# Substitutions in a helical minibinder against NrdI

A loop tyrosine marks the binding site on NrdI, the class Ib ribonucleoside-diphosphate reductase assembly flavoprotein. The site also includes two phenylalanines, an acidic stretch, and a leucine-threonine-glycine loop that leads into a polar helix.

Target sequence: MLIAYLSLTGNVRSFVKRTGLESVEINYSDPLFEVHESFVLIAPSYDDEITDIVSSFLNYKNNLDYLVGFVGSGNLNFDHNYCFNARDLAQKYDKPLLFTFEFSGTDEDVIYFKKEVKRLASTGIK

Starting binder, 85 residues: MTREEILAKIADHEERIGGLYGIQSGLVYLFQKDMQKVRASGLSEAEKRREKRAIINFYPAPMQAAEEQVDKHEEAISALKAMLQ

Structure prediction before any mutation:
Amino acid sequence: MLIAYLSLTGNVRSFVKRTGLESVEINYSDPLFEVHESFVLIAPSYDDEITDIVSSFLNYKNNLDYLVGFVGSGNLNFDHNYCFNARDLAQKYDKPLLFTFEFSGTDEDVIYFKKEVKRLASTGIK
Amino acid sequence: MTREEILAKIADHEERIGGLYGIQSGLVYLFQKDMQKVRASGLSEAEKRREKRAIINFYPAPMQAAEEQVDKHEEAISALKAMLQ
């Protein structure tokens, strides 16, 4: 399971680094590259332009065929808008919102996420 | 070092991380405020898109500089926690 991610503040990058999982960063200035394996997408929630950049990546070549689900990074102070970019993407592409975390995530967030990725990999062996 | 000294150093690093997250939150506020200003402007949709992309290209450097310092503090905390085992 590959982790594809976009990071504005560096929070998402820091979280992904702490997981130790195989990952690729989506460059917000140059988001178009191919992925040829199942992946989870982690996106921050700060503005709708982030959604547009992620969509450009997902619609490039066959990338969408490999998407398993979304993870949101956000600020808990945005009640109804918490992780809004990841929720909007999950709805748009009819994929699950698997997980959310605040800032760069706690150690507990990292442990939980690694467990979820492992679970998804075992159920997706089909 | 004693257990108490190790725990005090961890607490100091955690305090520094809190301050750095405060700096990031301020930058995110300014980013969102700049985006709202573009949305409220009388610019064309094409001009608005260009301005929003300029904002996205500007803010990551200071935001990520703060996160680099958070990462250093987190590495130090991890090393200190290993000494407690």

All structures and binding effects described here are model predictions, and experiments might show otherwise. Each mutant is compared with its parent, the best design up to that point.

(1) E67Q improves predicted binding and becomes the parent. On binder helix 2, Glu67 hydrogen bonds to target Asn11 and Ser14. Gln67 keeps the Asn11 bond and still lies against Gly10 and Ser14. No contact is added, so the benefit may come from placing a neutral amide where a charge was partly buried.

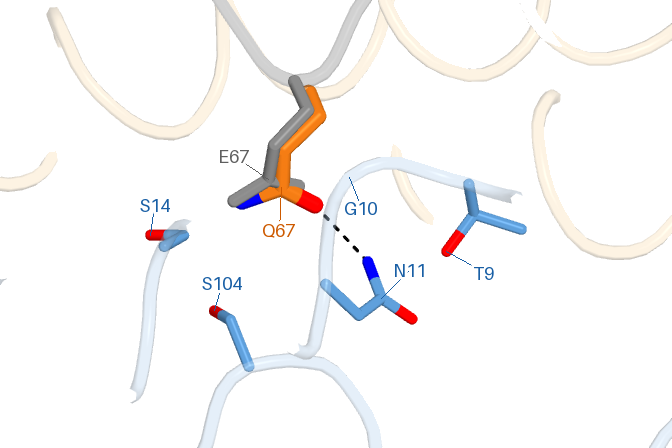
E67Q beside target Gly10, Asn11 and Ser14, with the old side chain gray, the new one orange and target residues blue. Here and below, any dashes link polar atoms that lie close in one sampled model; the discussion ignores those that don't recur across predictions.

(2) P60A is predicted to weaken binding greatly. The proline ring in helix 2 rests against target Leu8 and Tyr28, whereas alanine only grazes Leu8. The smaller side chain probably leaves this hydrophobic patch poorly covered.

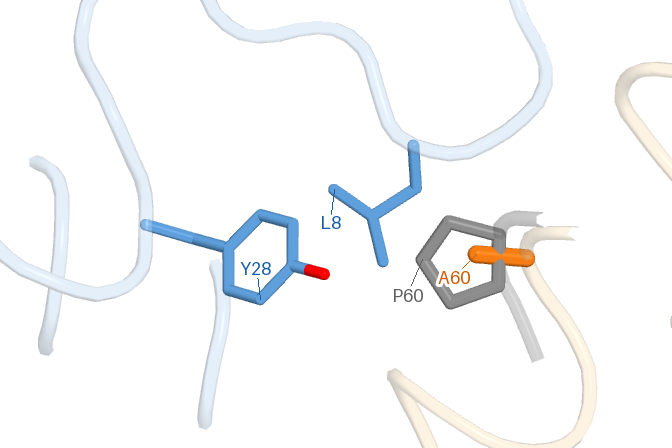
P60A with target Leu8 and Tyr28.

(3) With M63N, predicted affinity decreases sharply. Met63 in helix 2 contacts target Leu8 and Thr9; asparagine leaves Leu8 and hydrogen bonds to Asn11 and the Thr9 backbone. The binder shifts, and its Tyr21 and Gln24 lose bonds to target Ser104 and Thr9, respectively. The new polar contacts appear to come at the expense of existing ones.

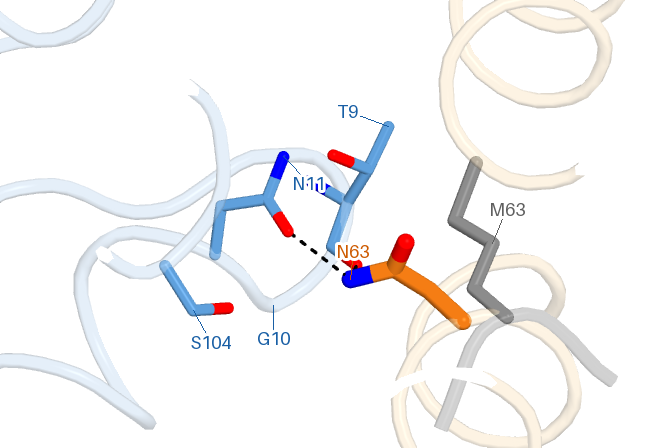
M63N near target Thr9 and Asn11, with the old binder laid onto the new pose.

(4) Q64D is expected to reduce affinity. Gln64 in helix 2 touches target Thr9 and hydrogen bonds to Arg13 and the Leu8 backbone. The shorter aspartate bonds to the Gly10 backbone instead and forms a salt bridge with Arg13. That ion pair may not repay the cost of removing water from a carboxylate.

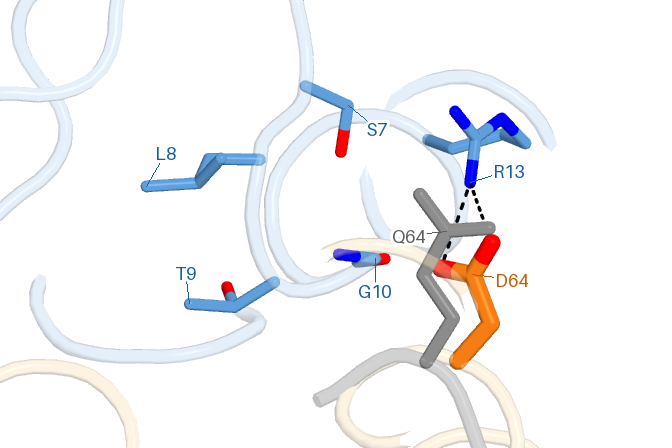
Q64D among target Leu8, Thr9, Gly10 and Arg13.

(5) Q67F makes the modelled interaction much weaker. The mutant cannot be placed reliably on the target, so its contacts are unknown. A phenyl ring cannot reproduce the glutamine's hydrogen bond to target Asn11 and may be too bulky beside Gly10.

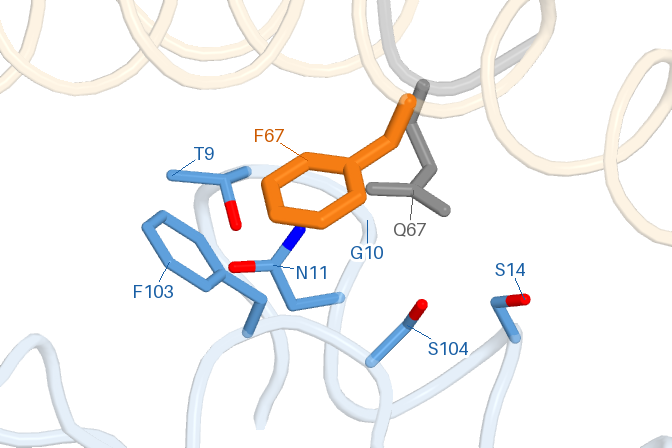
Q67F laid onto the parent's pose, near target Gly10, Asn11 and Ser14.

(6) E74I greatly increases predicted affinity and is carried forward. Glu74 in helix 2 has no stable partner, while isoleucine lies against target Arg18, plausibly along the aliphatic part of its side chain. Binder Lys81 also regains a salt bridge with target Asp107.

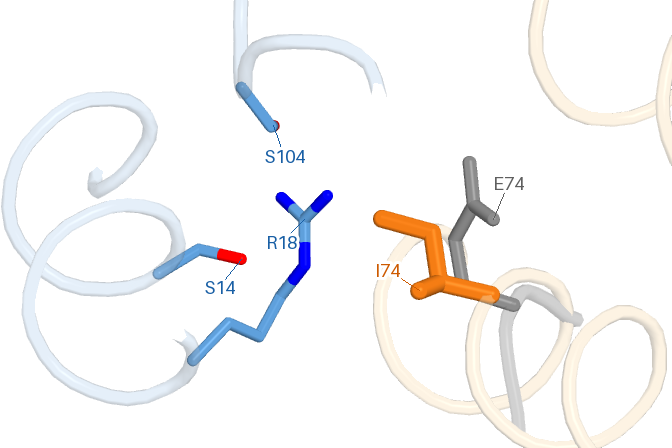
E74I with target Ser14, Arg18 and Ser104.

(7) Predicted binding is much reduced by Y21I+V28Y, both in helix 1. Ile21 still touches target Phe103 but lacks the hydroxyl that bonds to Ser104. Tyr28 keeps the valine's contact with target Tyr46, reaches Asn75 and Phe78, and bonds to Asp79 and the Ser45 backbone. Binder Gln24 loses its bond to target Thr9. The effects of the two substitutions cannot be separated.

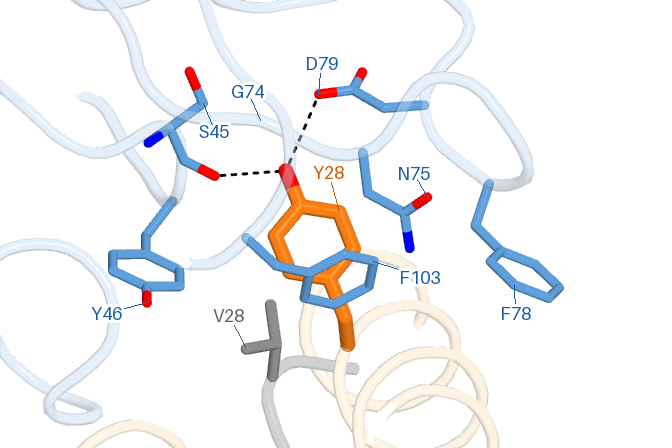
V28Y among target Ser45, Tyr46, Asn75, Phe78 and Asp79.

(8) Q67A is predicted to weaken binding substantially. In the current parent, Gln67 hydrogen bonds to both Asn11 and Ser104 of the target. Alanine retains only the Gly10 contact, which suggests that the amide matters as a bridge between these two target segments.

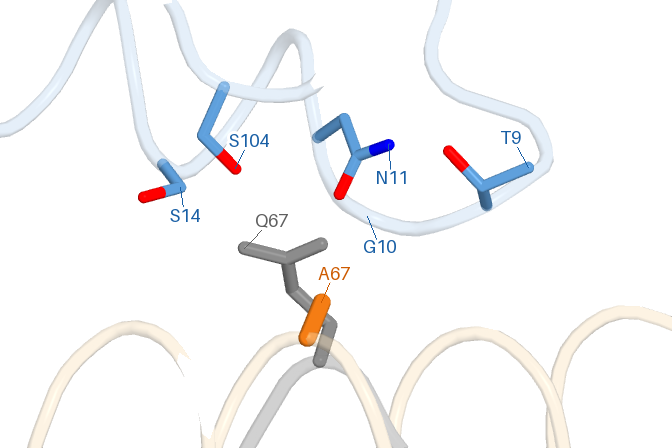
Q67A with target Gly10, Asn11, Ser14 and Ser104.

(9) Q64N leaves predicted binding essentially unchanged, and the parent is retained. Asparagine keeps the hydrogen bond to target Arg13 and trades the Leu8 backbone for that of Gly10. Aspartate makes the same trade and fares worse, pointing to charge rather than length as its drawback.

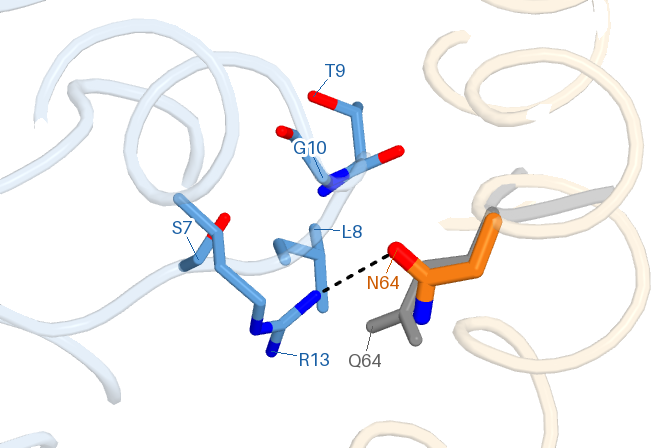
Q64N near target Leu8, Gly10 and Arg13.

(10) The modelled interaction gets weaker with D71G. Asp71 in helix 2 hydrogen bonds to target Ser14, and glycine makes no lasting contact. Binder Gln67 switches its bond from target Asn11 to Ser14, while binder Gln64 releases target Arg13. Glycine may also loosen the helix.

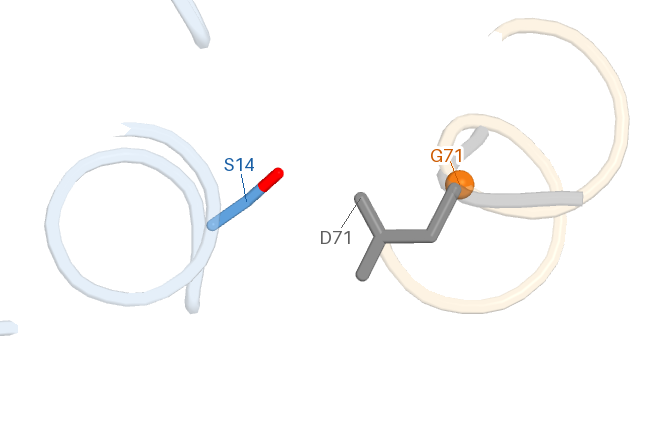
D71G opposite target Ser14.

(11) V70H causes a large decrease in predicted affinity. Val70 in helix 2 only brushes target Ser104, and histidine finds no steady partner. However, binder Tyr21 loses its hold on target Phe103 and Ser104, suggesting that the larger ring displaces this tyrosine.

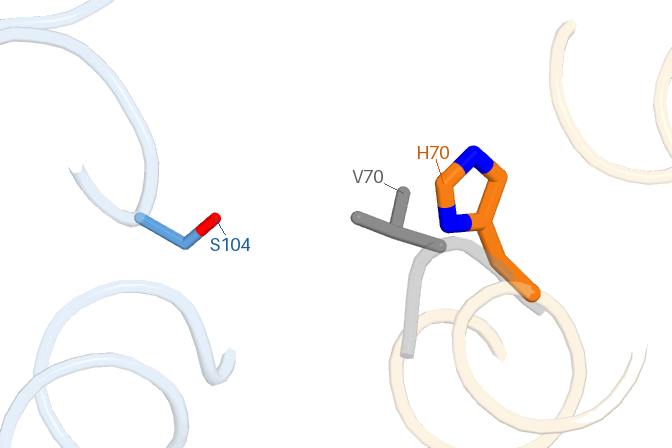
V70H beside target Ser104.

(12) With Q32M, predicted binding is about the same, so the parent stays. Gln32 in helix 1 bonds to the target's Tyr46 backbone and touches Phe78. Methionine rests against Tyr46 instead, apparently an even exchange of polar for nonpolar contact.

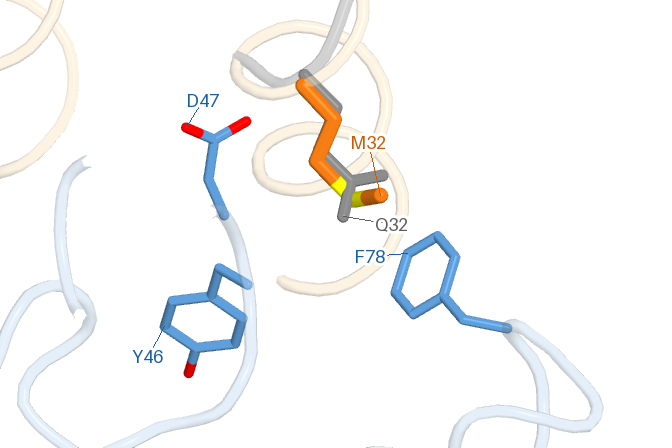
Q32M with target Tyr46, Asp47 and Phe78.

(13) Q67Y is expected to reduce affinity markedly. Tyrosine still contacts target Gly10 and Ser14 but bonds to neither Asn11 nor Ser104, and binder Gln64 loses its contacts with target Leu8 and Thr9. As with phenylalanine, a ring seems a poor replacement for the amide.

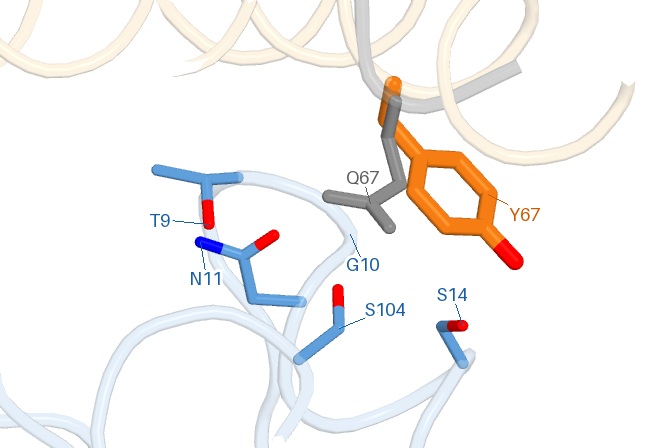
Q67Y near target Gly10, Asn11, Ser14 and Ser104.

(14) For K52Y+M63V, the modelled interaction gets far weaker. Tyr52 in helix 2 settles against target Glu49, which lysine scarcely reaches. Val63 keeps target Thr9 but loses Leu8, and binder Gln24 loses its Thr9 bond. A β-branched residue may fit the helix poorly at 63, although either substitution could be responsible.

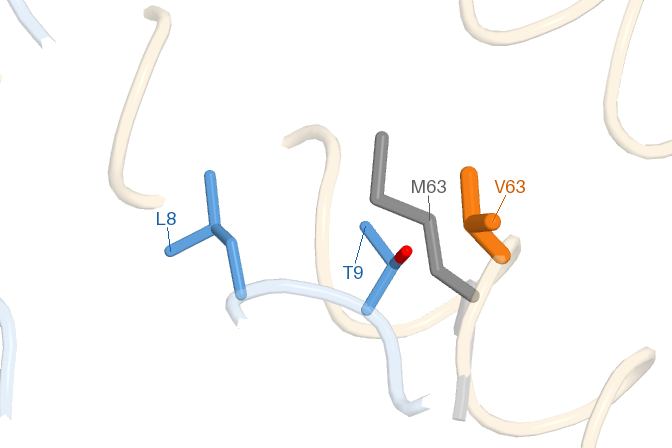
M63V with target Leu8 and Thr9.

(15) M35R+D71Y severely reduces predicted binding. In the parent, Met35 of helix 1 lies against target Asp47 and Glu49, and binder Asp71 bonds to target Ser14. Arginine might seem suited to that acidic stretch, but the mutant has no dependable docked structure, so contacts cannot explain the result.

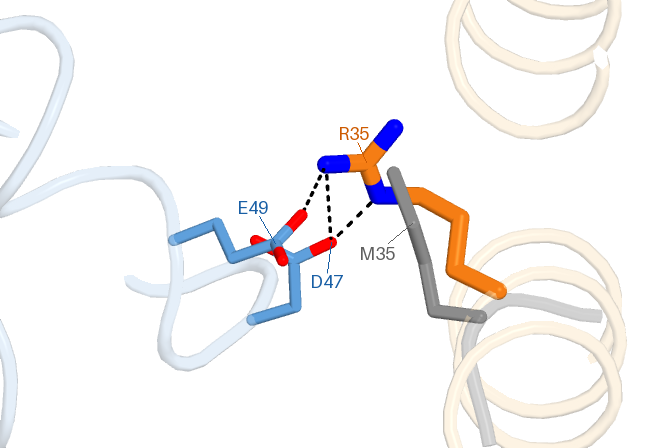
M35R with target Asp47 and Glu49.

(16) Predicted affinity decreases steeply with R39Y+M63P. Tyr39 in helix 1 replaces the arginine's salt bridge to target Asp47 with a hydrogen bond and packing. Pro63 touches target Thr9 but not Leu8, and binder Gln24 loses its bond to target Asn11. Both the lost charge pair and a proline distortion of helix 2 are plausible causes.

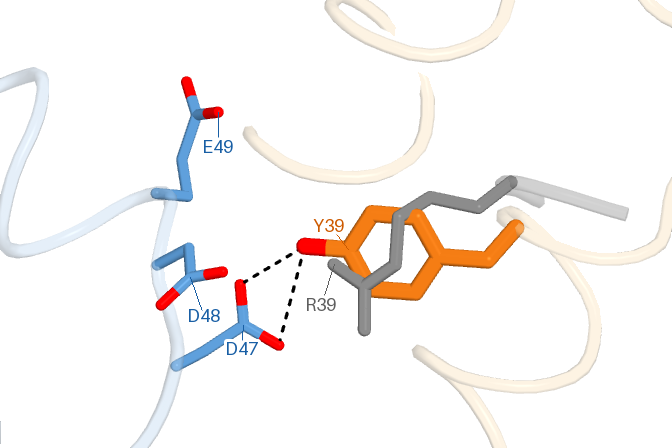
R39Y beside target Asp47, Asp48 and Glu49.

(17) V28Q is predicted to weaken binding. Glutamine keeps target Tyr46, adds Phe78 and bonds to the Ser45 backbone. Yet binder Tyr21 and Gln24 lose their bonds to the target backbone, and binder Phe31 leaves target Leu8. As with Tyr28, a longer side chain may gain local contacts while unsettling the rest of helix 1.

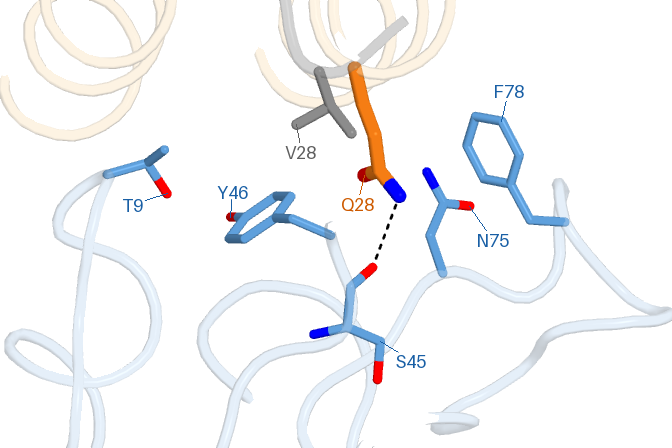
V28Q among target Ser45, Tyr46 and Phe78.

(18) Q32S+M63A is expected to enhance affinity, and both substitutions are kept. Ser32 gives up target Tyr46 and Phe78 to touch and hydrogen bond with Asp47. Ala63 keeps target Thr9 but not Leu8, which binder Ile56 now contacts, and binder Phe31 gains target Ile50. Smaller side chains may let the helices seat more closely, though neither can be credited alone.

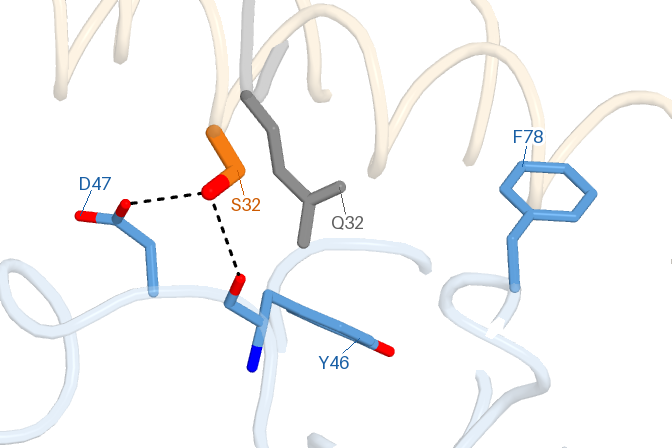
Q32S with target Tyr46, Asp47 and Phe78.

The best design is Q32S+M63A+E67Q+E74I. Its modelled interface is confident, and its predicted binding is greatly improved over the start.

Final sequence: MTREEILAKIADHEERIGGLYGIQSGLVYLFSKDMQKVRASGLSEAEKRREKRAIINFYPAPAQAAQEQVDKHIEAISALKAMLQ

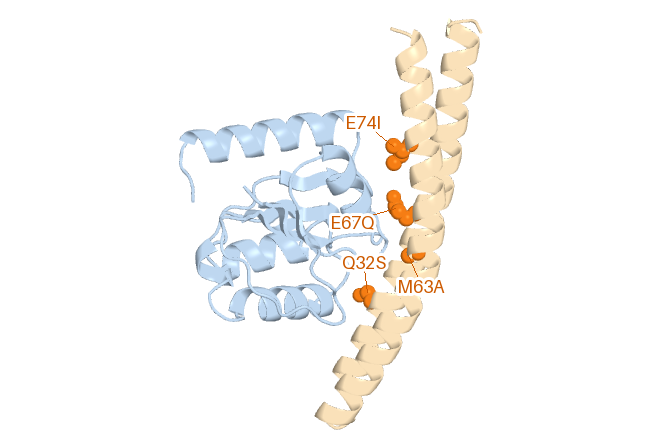
The final complex, with the target pale blue, the binder pale orange and side chains that differ from the start as orange spheres.

On binder helix 2, the predictions favor neutral amides facing the target's Leu8 to Ser14 segment: glutamine at 67, and glutamine or asparagine at 64. They also favor Pro60 against target Leu8 and Tyr28, and Asp71 bonded to target Ser14. Isoleucine is preferred to glutamate at 74, although its contact with target Arg18 is not prominent in the final model. Alanine suits position 63, at least alongside serine at 32.

On helix 1, the favored design sets Tyr21 against target Phe103 and Ser104, and Gln24 against target Thr9 and Asn11. Compact Val28 covers target Tyr46, and Phe31 covers target Leu8 and Ile50. Binder Ser32, Met35, Arg39 and Lys52 meet the target's acidic Asp47 and Glu49.

The predictions disfavor aromatic rings or alanine at 67, negative charge at 64 or 67, alanine at 60, asparagine at 63, histidine at 70, glycine at 71 and longer side chains at 28. Across the series, added contacts tend not to help when binder Tyr21 or Gln24 loses its hydrogen bonds in exchange.